Q: The target is the MI domain of pre-mRNA-splicing factor cwc22 from Aspergillus fumigatus.

Target sequence: NLRRTIYLTIMSSIDFEECCHKLMKISLPPGLEPELPSMIIECCSQERTYSKFYGLIGERFAKINRLWSDLFEAAFAKYYDTIHRYETNRLRNIARFFGHMLSTDAIGWHVMSVIHL

Starting nanobody, numbered sequentially: EVQLVESGGGLVQPGGSLTLSCAASGFTFSKSPMAWYRQAPGKKRELVAGIESNGSTYYMDSVKGRFTISRDNAKNSVYLQMNSLRAEDTAVYYCARMVVSSDDYDIHGHWGQGTLVTVSS

In silico complex, binder last:
Amino acid sequence: NLRRTIYLTIMSSIDFEECCHKLMKISLPPGLEPELPSMIIECCSQERTYSKFYGLIGERFAKINRLWSDLFEAAFAKYYDTIHRYETNRLRNIARFFGHMLSTDAIGWHVMSVIHL
Amino acid sequence: EVQLVESGGGLVQPGGSLTLSCAASGFTFSKSPMAWYRQAPGKKRELVAGIESNGSTYYMDSVKGRFTISRDNAKNSVYLQMNSLRAEDTAVYYCARMVVSSDDYDIHGHWGQGTLVTVSS
């Protein structure tokens, strides 16, 4: 299925440049575009420690097309809605991923309107 | 050293208006996202409005249409124009510089001392 294809593409890539190249070639059926950001974040969350590999992939996609930046912004909101489901390590990896996205201007700071500090 | 100095708070009647100002120093203001937060007694500090370095703005739902955030990069200043004030707007208002930590990528703010806004008959 689509999620498995994305997963295997990410896991088989040597670096983020190759990974982005391969992911851009995947044919995404209309309406399934959110599967790509979802799987990138899922794979990131499963790592023992945060890898910059994932932040770089997310950044690249968000900067090439408003579609992707919008979808990563929506994923930010979903992350905070479901924060109670994640283990502490997964929370750290996801937070670092979105920290990278914010610090590189890949997604807009307006996403902060959905969280309380 | 980062310094954020809020001013413009005071006592105002319901339906009134007030302009808050924040003077910033100690960082590259023009490249920094800025925000206003507020904290009422016994409540959590909450976002009111934010403004990105490119001028894009965002607001909490309860203040949309009533409050306007703006910035002046030449004066290193952030403003919050508050119109149609209500009793529930009573709080200490804080200017914030939004930061992602380089060490652990945590999101946090550098905060000022705050300025008190009281909306009361």
């Amino acid at each position: 299925n689509l999620r498995r294809t994305i997963y295997l593409t990410i896991m088989s890539s040597i670096d983020f440049e190759e990974c982005c190249h391969k992911l851009m070639k995947i044919s995404l059926p209309p309406g399934l575009e959110p599967e790509l950001p979802s799987m990138i974040i899922e794979c990131c969350s499963q790592e023992r420690t945060y890898s910059k590999f994932y932040g770089l992939i997310g950044e690249r996609f968000a900067k090439i097309n408003r579609l992707w930046s919008d979808l990563f912004e929506a994923a930010f909101a979903k992350y905070y809605d479901t924060i109670h489901r994640y283990e502490t390590n997964r929370l750290r990896n996801i937070a670092r991923f979105f920290g990278h996205m914010l610090s590189t201007d890949a997604i807009g700071w307006h996403v902060m309107s959905v969280i309380h500090l | 050293e980062v310094q954020l100095v809020e001013s413009g708070g005071g006592l105002v009647q319901p339906g009134g208006s007030l302009t808050l100002s924040c003077a910033a120093s100690g960082f590259t203001f023009s490249k920094s996202p800025m925000a206003w937060y507020r904290q009422a007694p016994g409540k959590k500090r909450e976002l009111v409005a934010g403004i990105e370095s490119n001028g894009s703005t965002y607001y909490m739902d309860s203040v949309k249409g009533r409050f306007t955030i703006s910035r002046d990069n030449a004066k290193n200043s952030v403003y919050l124009q508050m119109n149609s004030l209500r009793a529930e707007d009573t709080a200490v208002y804080y200017c914030a510089r939004m930061v992602v930590s380089s060490d652990d990528y945590d999101i946090h703010g550098h905060w000022g001392q705050g300025t008190l806004v009281t909306v009361s008959s």

A: Every structure and effect described here comes from a computed prediction of the interface, not from measurement.

Q: What does V99->L/V100->Y do in the binder's CDR3?

A: Neither valine has dependable contacts, since the starting nanobody cannot be placed reliably. The variant ranks just as poorly and its placement is also uncertain, so the start remains the parent.

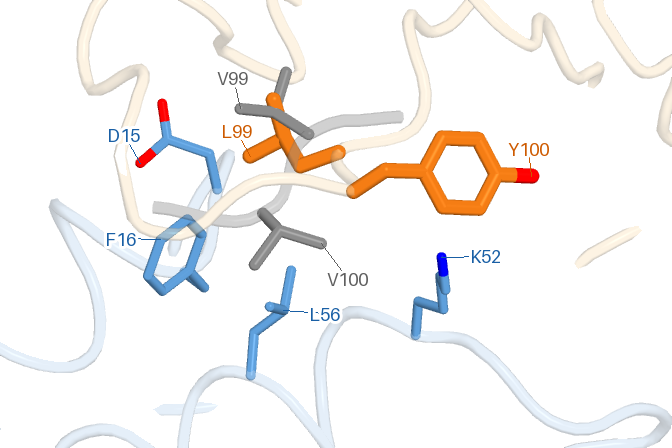
V99->L/V100->Y is shown with old side chains in gray, new ones in orange, and target D15, F16, K52 and L56 in blue. In every panel, a dashed line is a polar contact in that particular model; the text counts only contacts that most of the models share.

Q: And Y58->F/M98->W, in CDR2 and CDR3?

A: Again, the old residues have no assignable contacts. This variant ranks better and becomes the parent. F58 rests against target W109 and H110, and W98 against target W109 and M112. The two rings probably cover a hydrophobic patch, though neither edit can be credited alone.

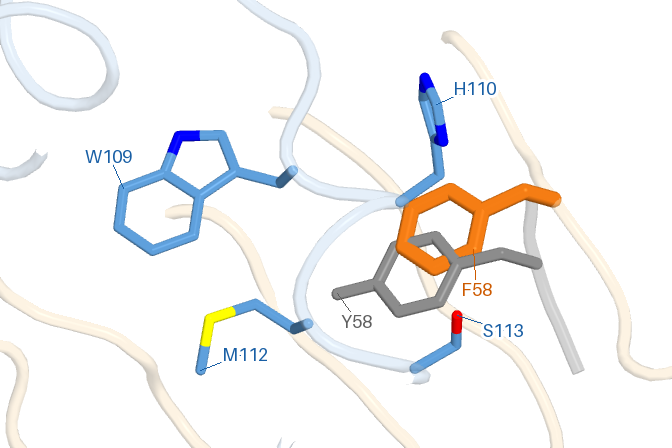
Y58->F is shown with target W109, H110, M112 and S113.

Q: What about V100->E/Y105->E in CDR3?

A: V100 touches target G99, S103 and W109, while Y105 lies against target R96. Predicted binding is far weaker, with no trustworthy arrangement. Burying charge where uncharged side chains packed may be the cost.

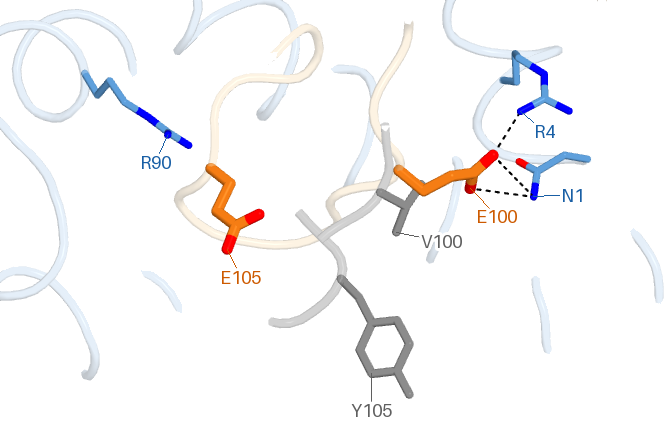
V100->E/Y105->E appears with target N1, R4 and R90.

Q: How does P33->H/G109->E fare?

A: P33 in CDR1 touches target W109; binder G109 in CDR3 has no consistent partner. The predicted effect is positive, and both edits are kept. H33 packs against target W109 and adds a hydrogen bond to it, a plausible source of the gain. E109 only grazes target M112 and L117, while framework Y37 now also meets L117.

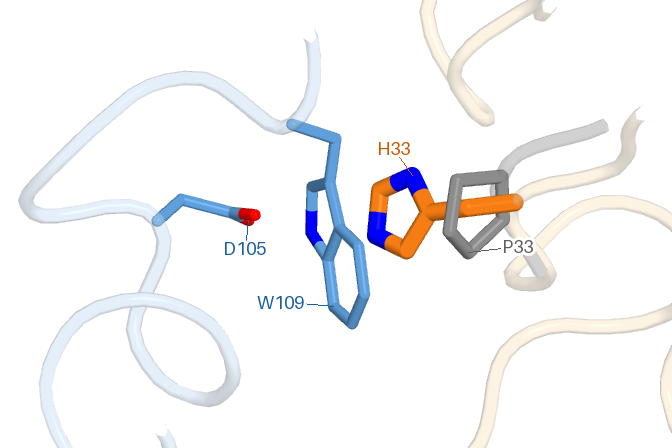
P33->H is shown with target D105 and W109.

Q: What happens with H33->W/F58->I?

A: H33 hydrogen-bonds to target W109, and F58 contacts target W109 and H110. The variant comes out far behind in the prediction and has no settled position. Tryptophan may crowd the space histidine fits, while isoleucine lacks the flat ring.

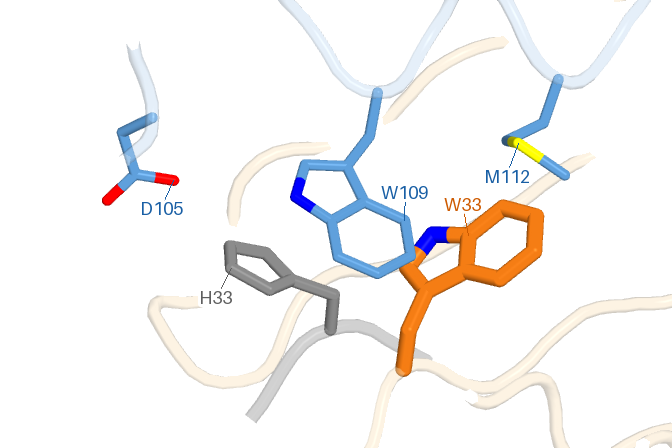
H33->W appears with target D105, W109 and M112.

Q: And F58->I/Y105->D?

A: F58 covers target W109 and H110; Y105 now touches target Y50, R96, G99 and H100. This ranks far worse, and the docking becomes uncertain. Removing two aromatic rings likely sacrifices too much packing.

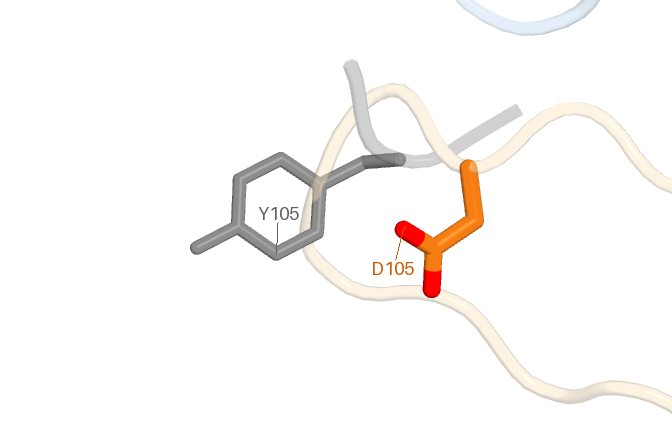
Y105->D is shown with no target residue near enough to draw.

Q: What does F58->S/D104->K do?

A: F58 has those same partners, and D104 in CDR3 makes a backbone hydrogen bond with target R96. The pair is predicted to destabilize the complex greatly, leaving no reliable geometry. Serine offers little packing surface, and lysine may repel the arginine.

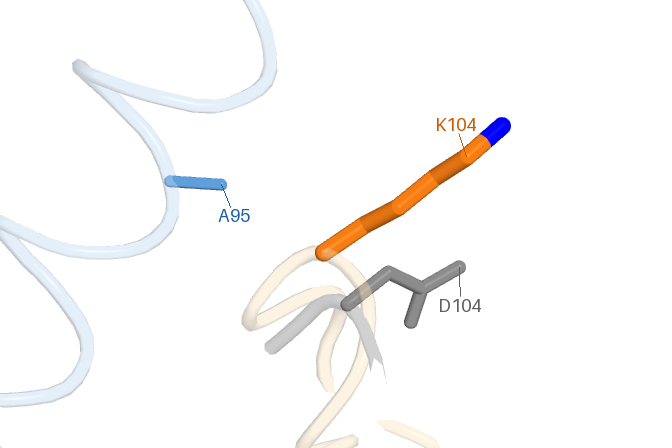
D104->K appears with target A95.

Q: How about S56->R/V99->S?

A: Neither S56 in CDR2 nor V99 in CDR3 touches the target consistently. Predicted binding is far stronger, making this the parent. R56 still has no regular partner, S99 merely brushes target W109, and binder I107 loses contact with target M112. These contacts do not explain the gain.

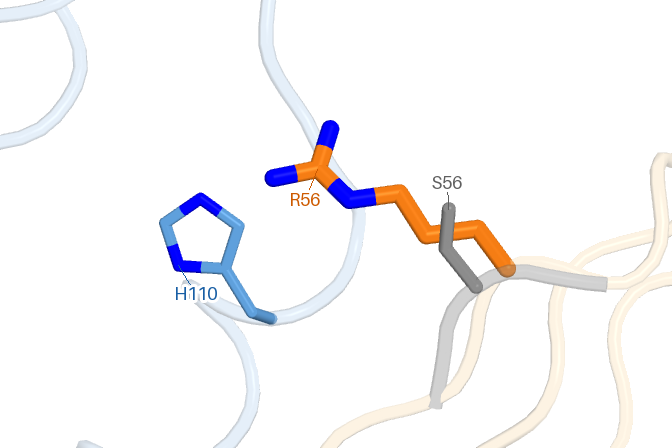
S56->R is shown with target H110.

Q: What comes of V100->Y/D106->Y in CDR3?

A: V100 sits against target G99, S103 and W109, and D106 forms a salt bridge with target R96. The predicted effect is strongly negative. Y100 keeps target G99 and S103 but loses W109. Y106 meets target Y86, A95 and R96, hydrogen-bonding to the arginine, and binder I107 gains a backbone hydrogen bond with Y86. However, binder D104 loses its own salt bridge and packing with R96, and Y105 leaves target Y50. The new contacts seemingly cannot make up for the lost charge pairs and fit.

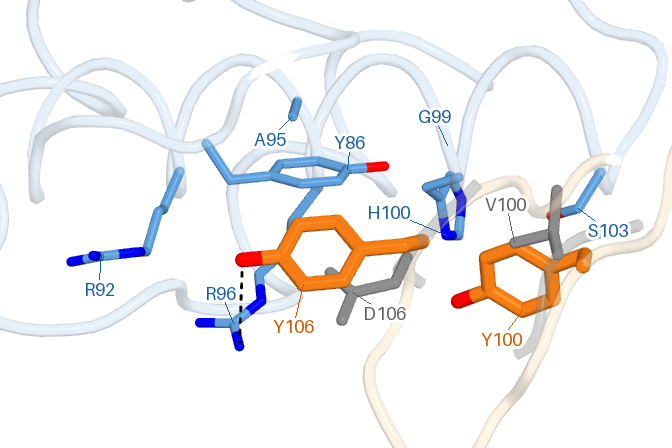
V100->Y/D106->Y appears with target Y86, A95, R96, G99 and S103.

Q: And F58->L/W98->Y?

A: Both old rings touch target W109, with F58 also on target H110 and W98 on target M112. The variant ranks far worse and cannot be positioned with confidence. The smaller side chains may cover this patch less well.

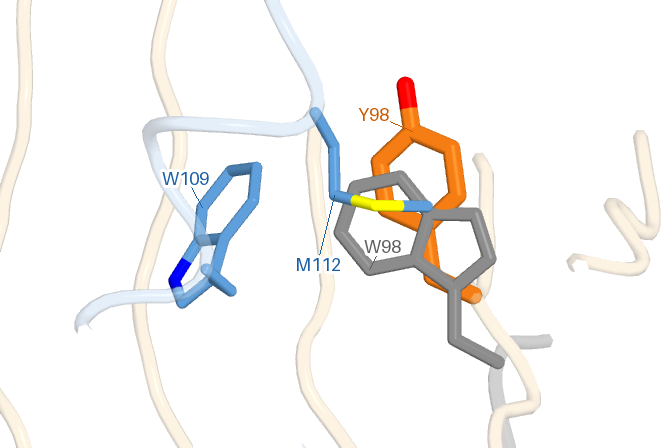
W98->Y is shown with target W109 and M112.

Q: What about V100->S/Y105->H?

A: V100 contacts target G99, S103 and W109; Y105 spans target Y50, K52, R96, G99 and H100. Predicted binding is much weaker, and the new contacts are unclear. Both replacements are smaller and more polar, which probably reduces hydrophobic packing.

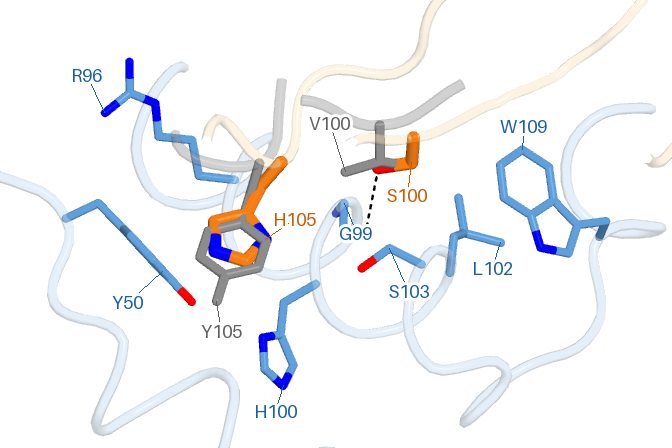
V100->S/Y105->H appears with target Y50, R96, G99, H100, S103 and W109.

Q: How does D104->Q/I107->L fare in CDR3?

A: D104 holds target R96 through packing, a salt bridge and a backbone hydrogen bond. I107 touches target G99, L102 and W109. The predicted effect is about neutral, so the parent stays. Q104 trades the salt bridge for a hydrogen bond and keeps the rest, L107 contacts target W109 and M112, and binder Y105 loses target K52. The charge at binder position 104 thus seems dispensable if hydrogen bonding persists.

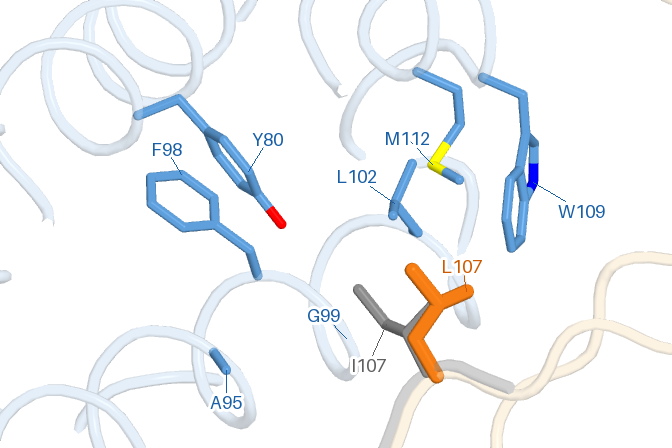
I107->L is shown with target G99, L102, W109 and M112.

Q: What happens with F58->N/W98->L?

A: F58 lies against target W109 and H110, and W98 against target W109 and M112. The variant comes out behind in the prediction. L98 keeps both partners, but N58 retains only H110, and binder E52 loses its hydrogen bond to the W109 backbone. In the framework, Y37 and K44 stop packing against target L117; Y37 instead touches target I115 and hydrogen-bonds to the M112 backbone, and binder Q39 to that of L117. A looser hold around W109 may explain the decline.

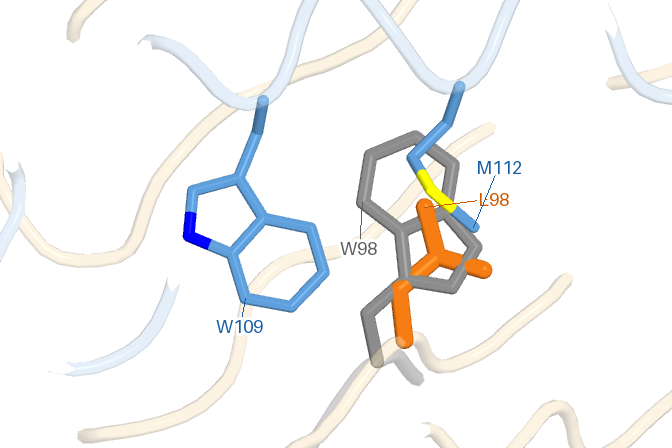
W98->L appears with target W109 and M112.

Q: And F58->Q/Y105->W?

A: F58 touches target W109 and H110, and Y105 meets target Y50, K52, R96, G99 and H100. The edits are predicted to destabilize the complex severely, and no credible placement emerges. Glutamine gives up aromatic packing, and tryptophan may fit the tyrosine's site poorly.

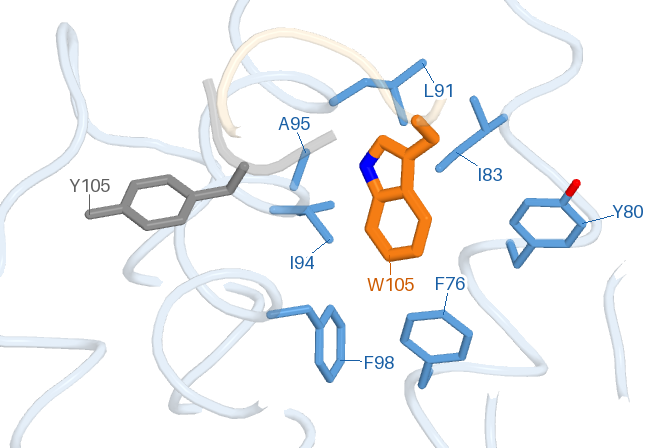
Y105->W is shown with target F76, Y80, I83 and F98.

Q: What does V100->H/D104->Y do?

A: V100 nestles against target G99, S103 and W109, while D104 pairs with target R96. The variant ranks far worse, with its binding mode unresolved. Histidine may be too bulky or polar for the valine's place, and tyrosine may engage the arginine less well than aspartate or glutamine.

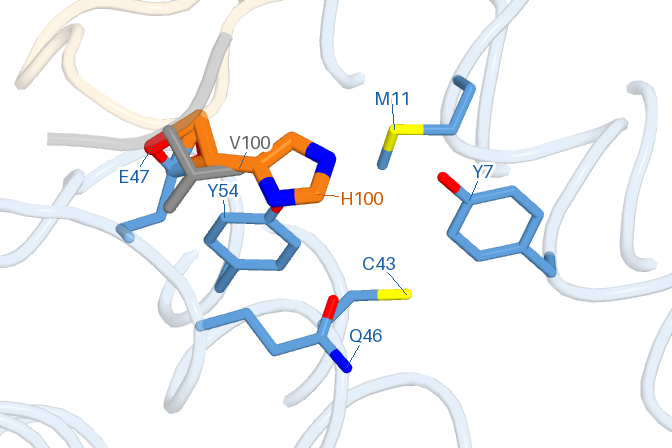
V100->H appears with target Y7, M11, Q46 and Y54.

Q: Which design is best overall?

A: The one carrying P33->H/S56->R/Y58->F/M98->W/V99->S/G109->E. It ranks far better than the start, and its interface is predicted with moderate confidence.

Final sequence: EVQLVESGGGLVQPGGSLTLSCAASGFTFSKSHMAWYRQAPGKKRELVAGIESNGRTFYMDSVKGRFTISRDNAKNSVYLQMNSLRAEDTAVYYCARWSVSSDDYDIHEHWGQGTLVTVSS

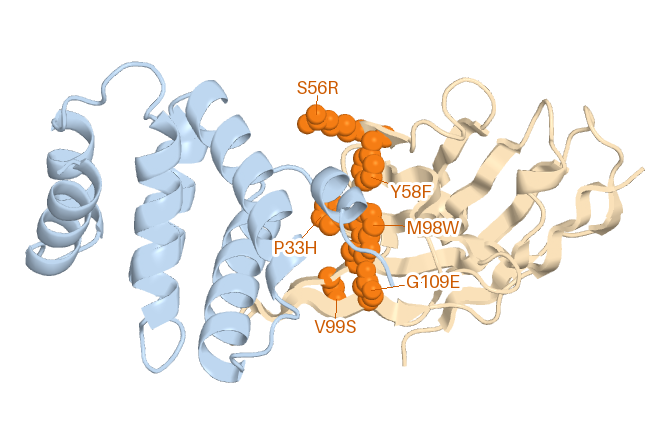
The final complex shows the target in pale blue, the binder in pale orange, and side chains differing from the start as orange spheres.

Q: What does this target want from a binder?

A: The predictions favor surrounding target W109 with aromatic F58 and W98, hydrogen-bonding H33 and E52, and aliphatic V100 and I107. Around target R96, they favor tyrosine at binder position 105, an acid at 106, and aspartate or perhaps glutamine at 104. Framework residues add packing against target S113 and L117. Binder R56 and S99 are favored together, for unclear reasons.

The predictions argue against non-aromatic residues at binder position 58, polar or bulky ones at 100, and replacing Y105. Because these edits all came in pairs, each position's share remains an inference.